Mutating a nanobody against a bacterial histidine kinase

The target was a bacterial histidine kinase, or possibly one domain of it: MTQQYLVGELSLILGELQAVATNEAAVRDIARLRQEAETTPPAALSHVMKRAVELTNRVCSDTLERGDVATFAREVTICAELRELGVCAGLLEEDQTSDETGLS

The starting nanobody, numbered sequentially along its chain, was: QVQLQESGGGLVQAGGSLRLSCAASGRTDDIIFMAWFRQTPGKEREFVAAIKWDSGKTLYADSVKGRLTISRGNAKNTVSLQMNVLKPDDTAVYYCAAMVLDENGFGQYWGQGTQVTVSS

Computed backbone of the complex, before any changes:
């Protein structure tokens, strides 16, 4: 997977999260991570990916507490896509997942 | 790392009941929530229900309110989905999901799914 393709996919997935999230601080943090990914050298992209996954999961938890069903469902799905990208790109450790969506 | 295993699926007639179970194993010290999603052929995965682990607060899709109940199971780190008054439209593969806080932050995990088939 090329760095250009990886950064593009990461930015698209974070853009989906940014569009559905309702927490203004989370939206700002997502935008910051998207921009950071575009300037991050390959050796440090794993840190950006890990922060993106953590932020996305935190957004899911906050949305669950608010009881916003439709937003929560979308955010959980977006998080799964993000983790799959990170694993496929070798940026996340394989020992945390074997098959997150049942695809194989 | 966390592994999820669903069980309890099967074939049932409309109007009947099933109880699904999902057990989390591995590093499960800090489960944040567990949830059920379902998927029918040709459709996107649909949210069913979720339970926040610390408070027990539950969340349901409108399509299942009053018929399906998510709760913590009898075994440690287990969630159940009690399914009553089942309809053919409830036919799907049911997936368990969990969010867990670990050394790398929040992690999301999914099971392999269990088939529920409701015949008319």
């Amino acid at each position: 997977m090329t760095q250009q393709y990886l950064v593009g996919e990461l930015s698209l997935i974070l853009g989906e999260l940014q569009a559905v999230a309702t927490n203004e601080a989370a939206v700002r943090d997502i935008a910051r991570l998207r921009q950071e990914a575009e300037t991050t050298p390959p050796a440090a992209l794993s840190h950006v990916m890990k922060r993106a996954v953590e932020l996305t999961n935190r957004v899911c938890s906050d949305t669950l507490e608010r009881g916003d069903v439709a937003t929560f469902a979308r955010e959980v799905t977006i998080c799964a896509e993000l983790r799959e990208l990170g694993v496929c790109a070798g940026l996340l450790e394989e020992d945390q997942t074997s098959d997150e969506t049942g695809l194989s | 790392q966390v592994q999820l295993q669903e069980s309890g699926g099967g074939l049932v007639q409309a109007g009947g009941s099933l109880r699904l179970s999902c057990a989390a194993s591995g590093r499960t010290d800090d489960i944040i929530f567990m949830a059920w999603f379902r998927q029918t052929p040709g459709k996107e995965r649909e949210f069913v229900a979720a339970i926040k682990w610390d408070s027990g607060k539950t969340l349901y899709a409108d399509s299942v309110k009053g018929r399906l109940t998510i709760s913590r199971g009898n075994a440690k780190n287990t969630v159940s989905l009690q399914m009553n008054v089942l309809k053919p439209d409830d036919t799907a593969v049911y997936y368990c999901a969990a969010m867990v806080l670990d050394e790398n932050g929040f992690g999301q995990y999914w099971g392999q799914g269990t088939q529920v088939t409701v015949s008319s």

All structures and binding effects described here came from computation, and none was measured.

The first candidate changed the binder's Phe33 to Ser in CDR1, removing a ring that lay against the target's Leu64 and Phe72. For this variant, binding was expected to be far weaker than that of the reference, the best design so far, which here was the starting nanobody. No reliable binding mode emerged, probably because serine was too small and polar to cover that hydrophobic pair.

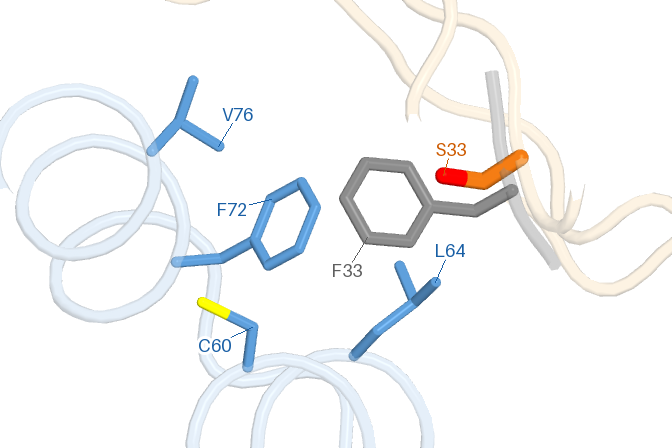
Phe33 (gray) to Ser (orange), with target Cys60, Leu64, Phe72 and Val76 in blue. The close-ups each come from a single predicted structure, whose polar contacts are dashed; only those that persist from model to model count as bonds in the text.

The next candidate replaced the same ring by mutating Phe33 to Asn. Set against the reference, it was predicted to bind far more weakly, and its placement was uncertain. A somewhat larger polar group apparently made no better cover for the target's Leu64 and Phe72, so Phe33 stayed.

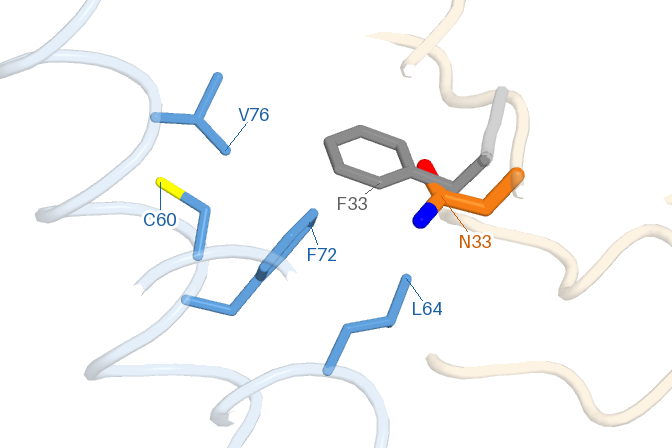
Phe33 to Asn, with target Cys60, Leu64, Phe72 and Val76.

In CDR2, Lys57 to Tyr altered a residue that hydrogen-bonded to the backbone of the target's Glu65. The computed effect was strongly unfavorable. The complex became poorly defined, perhaps because a rigid ring could not reach as flexible lysine had.

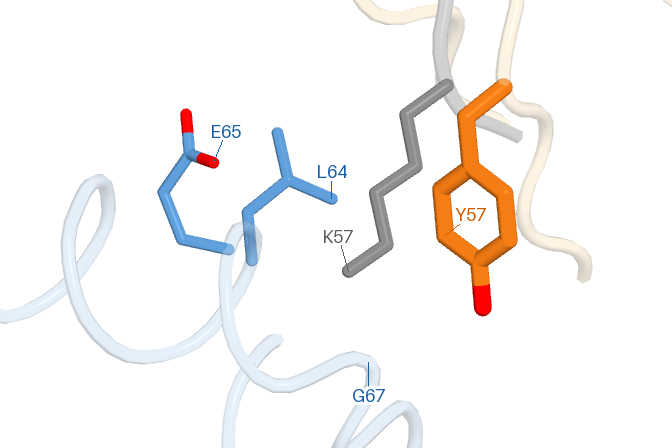
Lys57 to Tyr, with target Leu64, Glu65 and Gly67.

Lys52 to His and Gln108 to Trp came together. Lys52, in CDR2, rested on the target's Leu64 and formed a salt bridge with its Glu65, while Gln108, in CDR3, touched target Cys79 and hydrogen-bonded to the Ala80 backbone. The modelled interaction lost much of its strength against the reference. No dependable structure resulted, and the lost charge, the added bulk or both could have been responsible.

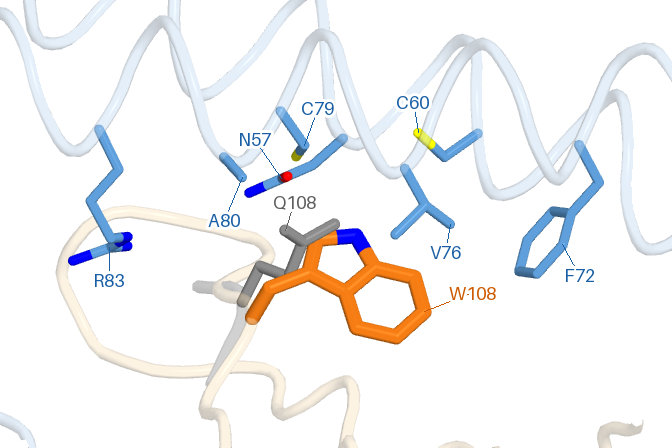
Gln108 to Trp, with target residues including Val76, Cys79, Ala80 and Arg83.

Gly107 to Arg added a side chain where CDR3 had only grazed the target's Asn57. With it applied, predicted binding was reduced. The binder had no clear placement, and a long, positive side chain may have been hard to accommodate near the target's Arg83.

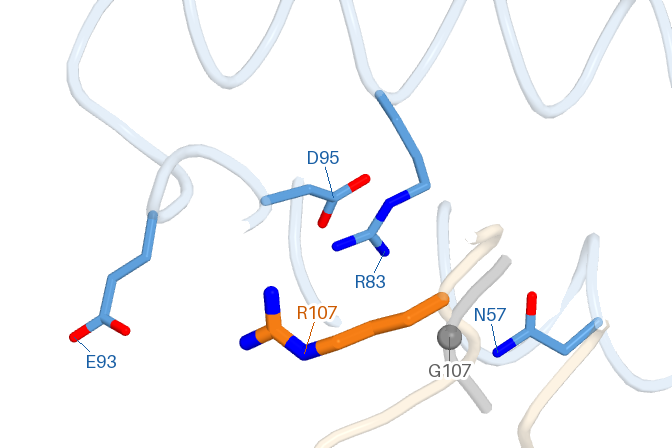
Gly107 to Arg, with target Asn57, Arg83, Glu93 and Asp95.

Another candidate paired Leu59 to Tyr with Tyr109 to Phe. Leu59, in CDR2, nestled among the target's Leu64, Gly67, Val69 and Phe72, whereas Tyr109, in CDR3, had no lasting contact. For this binder, the computed association was disfavored relative to the reference, and the geometry was unresolved. Tyrosine may have crowded the leucine's niche, but neither mutation was tested alone.

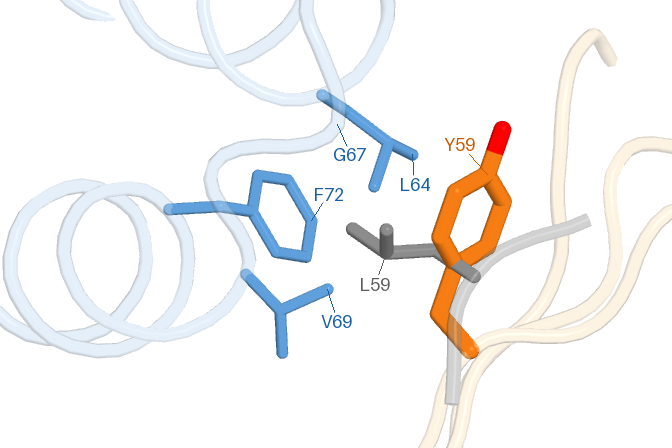
Leu59 to Tyr, with target Leu64, Gly67, Val69 and Phe72.

Ala50 to Ile enlarged a CDR2 side chain that sat against the target's Phe72. Binding was expected to be weaker than the reference's. No trustworthy arrangement was found, suggesting room for a methyl group but little more.

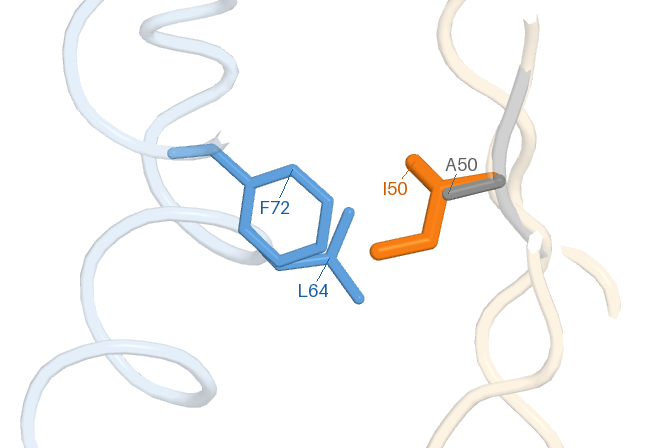
Ala50 to Ile, laid onto the earlier design's pose, with target Leu64 and Phe72.

Asp102 to Gly removed a CDR3 side chain with no consistent target partner. Variant and reference were predicted to bind about equally. Glycine found no partner either, so the position probably contributed little, and the mutation was not kept.

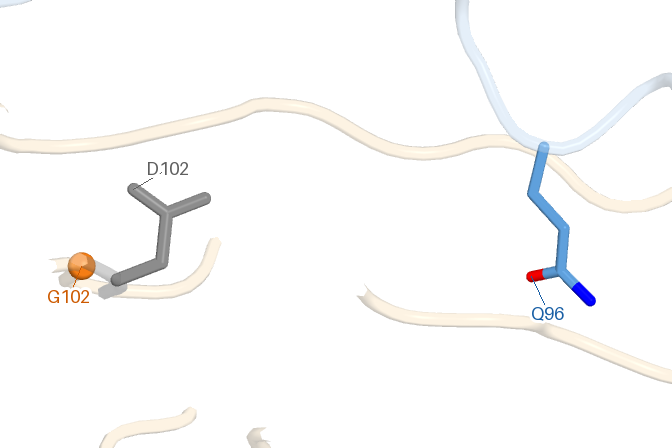
Asp102 to Gly, with target Gln96.

Ala50 to Asp put a charge where alanine had met the target's Phe72. The modelled effect was highly unfavorable, with no settled complex. Burying a carboxylate against an aromatic ring plausibly cost more than isoleucine's bulk had.

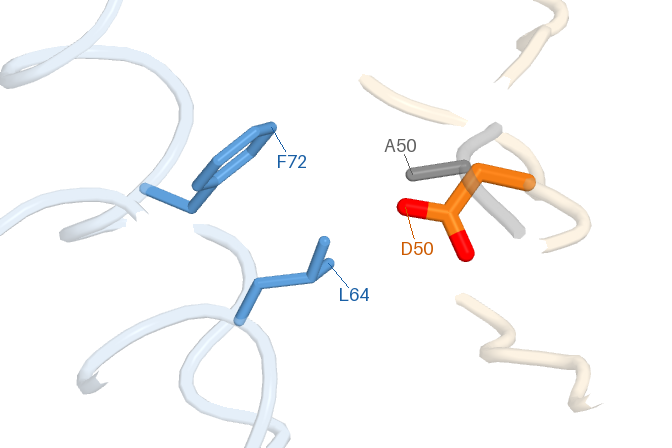
Ala50 to Asp, with target Leu64 and Phe72.

Tyr109 to Asp replaced the CDR3 ring that lacked any regular target contact. The predicted interaction lost a great deal of strength, and the binder could not be placed reliably. The contacts did not explain this, although disturbed loop structure or repulsion from the target's Asp95 was conceivable.

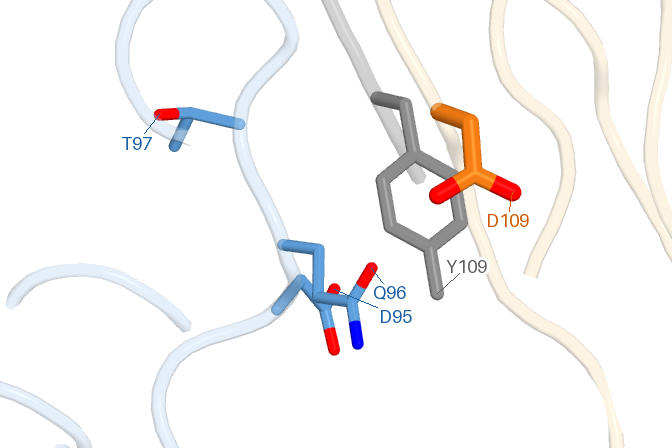
Tyr109 to Asp, with target Asp95, Gln96 and Thr97.

Gln108 to Thr shortened the residue that reached the target's Cys79 and Ala80. With this mutation, computed binding was reduced. Threonine only brushed target Asn57, Val76, Cys79 and Arg83, and was probably too short for the backbone hydrogen bond. A new contact between the binder's Gln3 and the target's Thr97 did not compensate.

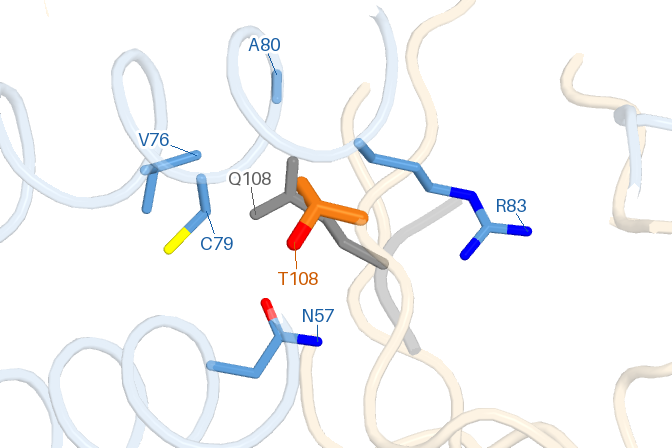
Gln108 to Thr, with target Asn57, Val76, Cys79, Ala80 and Arg83.

Gly105 to His and Gly107 to Ala changed two CDR3 residues that skimmed the target's Glu54 and Asn57, respectively. The predicted association was on par with the reference, which was retained. Neither new residue held a contact, and the binder shifted. Its Phe106 gained target Ser61, while its Ala50 left target Phe72 and its Met99 left target Cys60, changes that may have cancelled out.

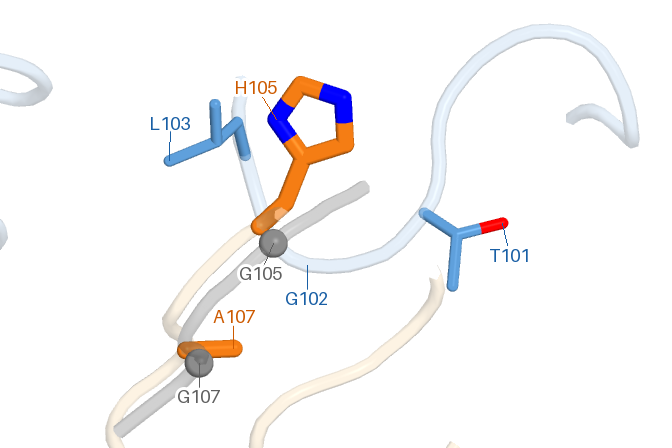
Gly105 to His and Gly107 to Ala, with the old binder laid onto the new pose beside target Thr101, Gly102 and Leu103.

Gln108 to Ser again trimmed the side chain that met the target's Cys79 and Ala80. Binding was expected to be much weaker than the reference's. No convincing complex formed, which, together with the threonine result, suggested that glutamine's reach mattered.

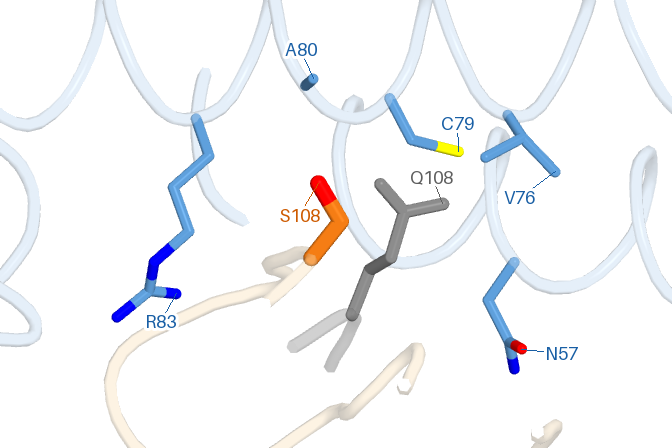
Gln108 to Ser, with target Asn57, Val76, Cys79, Ala80 and Arg83.

Asp102 to Arg was combined with Gly107 to Leu, at positions whose only contact had been the glycine's faint one with target Asn57. Compared with the reference, this candidate was predicted to bind more weakly, and its orientation was uncertain. Leucine may have suited the polar surroundings poorly, though the arginine could also have been responsible.

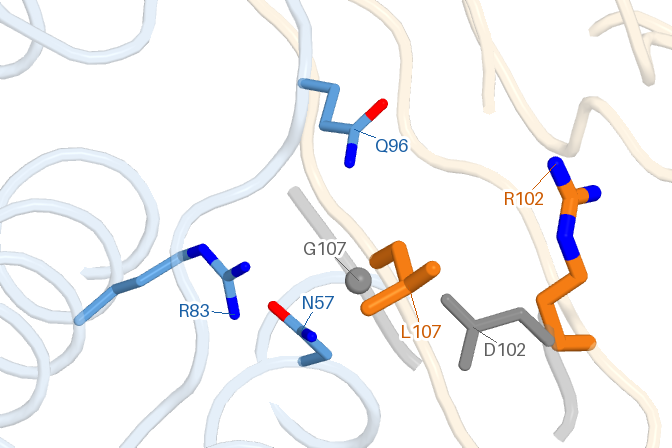
Gly107 to Leu and Asp102 to Arg, with target Asn57, Arg83 and Gln96.

Lys52 to Ser and Gly107 to Asn replaced the lysine salt-bridged to the target's Glu65 and the glycine beside its Asn57. The computed effect was favorable, and this candidate became the reference. Ser52 and the binder's Ser55 both hydrogen-bonded to Glu65, and the binder's Lys57 now leaned on it too. Asn107 lightly touched target Asn57 and Arg83, while Phe33 gained the contact with target Cys60 that Met99 lost. Small hydroxyl groups may have allowed a closer fit around the glutamate, but the two mutations' contributions could not be separated.

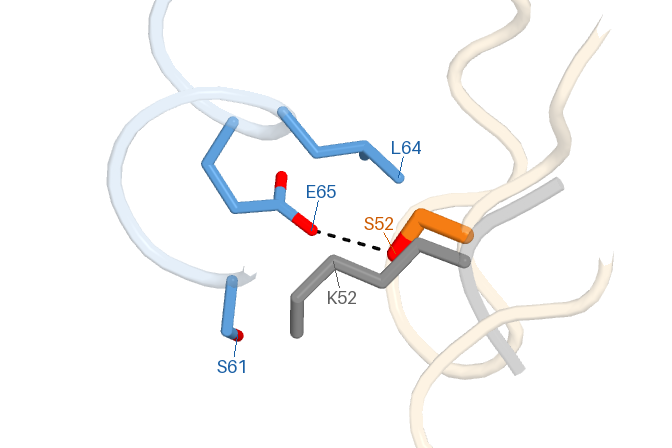
Lys52 to Ser, with target Ser61, Leu64 and Glu65.

On that background, Met99 to Ser changed a CDR3 residue lying against the target's Asn57. The modelled interaction gained strength over the reference, and the mutation was carried forward. Ser99 hydrogen-bonded to Asn57, while the backbone of the binder's Phe106 stopped doing so. A small polar partner probably suited the amide better than methionine had.

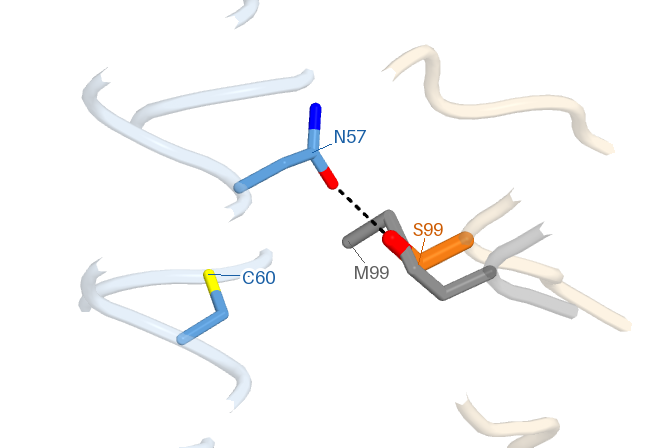
Met99 to Ser, with target Asn57 and Cys60.

Ser55 to Asn was then tried with Phe106 to Asp. Ser55, in CDR2, hydrogen-bonded to the target's Glu65, and Phe106, in CDR3, lay across target Glu54, Asn57 and Arg58. The predicted association was about level with the reference, so neither was adopted. Asn55 preserved the hydrogen bond, and the binder's Lys57 regained its bond to the Glu65 backbone. Asp106 touched Glu54, bringing like charges together, which may have offset that gain.

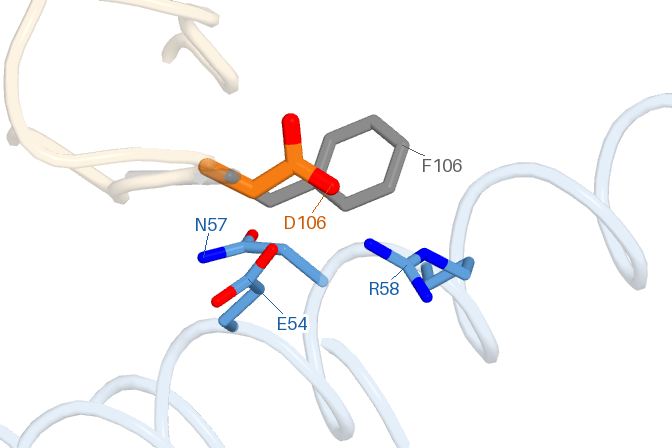
Phe106 to Asp, with target Glu54, Asn57 and Arg58.

Phe106 to Leu exchanged the same ring, over the target's Glu54, Asn57 and Arg58, for a smaller hydrophobic group. With it applied, predicted binding was enhanced, making this the new reference. Leucine stayed against Asn57 and Arg58 but no longer reached Glu54. It may have fitted more easily, though the contacts alone did not explain the gain.

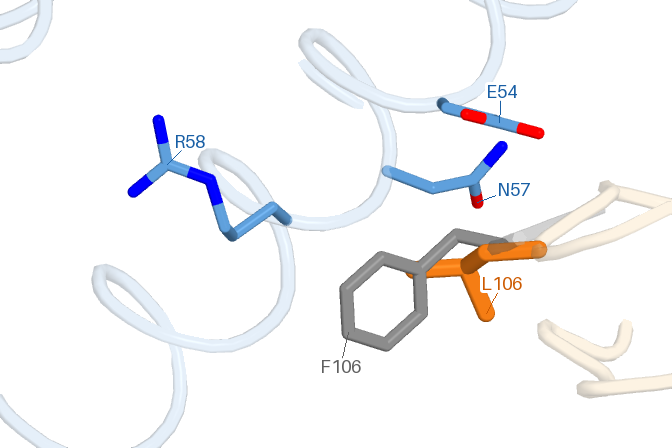
Phe106 to Leu, with target Glu54, Asn57 and Arg58.

The best design overall carried Lys52 to Ser, Met99 to Ser, Phe106 to Leu and Gly107 to Asn. It was predicted to bind far better than the starting nanobody, through a confidently modelled interface.

Its sequence was: QVQLQESGGGLVQAGGSLRLSCAASGRTDDIIFMAWFRQTPGKEREFVAAISWDSGKTLYADSVKGRLTISRGNAKNTVSLQMNVLKPDDTAVYYCAASVLDENGLNQYWGQGTQVTVSS

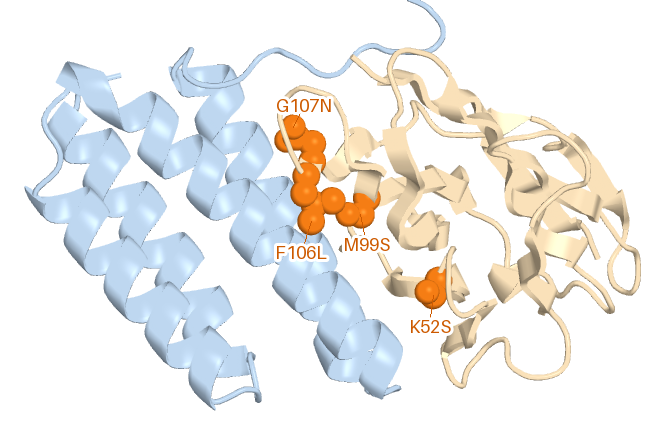
The final complex, with the target pale blue, the binder pale orange and the mutated side chains as orange spheres.

Overall, the predictions favored hydrophobic cover for the target's Leu64, Val69, Phe72 and Val76. The binder supplied it with aromatic Phe33, small Ala50 and aliphatic Leu59, alongside framework residues Phe37, Phe47 and Trp110, which were never varied. Around that core, the favored design used hydrogen bonds, from Ser52 and Ser55 to target Glu65, Ser99 to target Asn57, Asn107 to target Arg83, Gln108 to target Ala80 and Arg83, and Gln1 to target Glu93. It also kept flexible Lys57 against target Leu64 and Glu65, and placed a medium-sized hydrophobic residue, Leu106, against target Asn57 and Arg58.

In the binder, the predictions disfavored small polar residues at position 33, bulk or negative charge at 50, tyrosine at 57, arginine at 107, shorter side chains at 108 and aspartate at 109.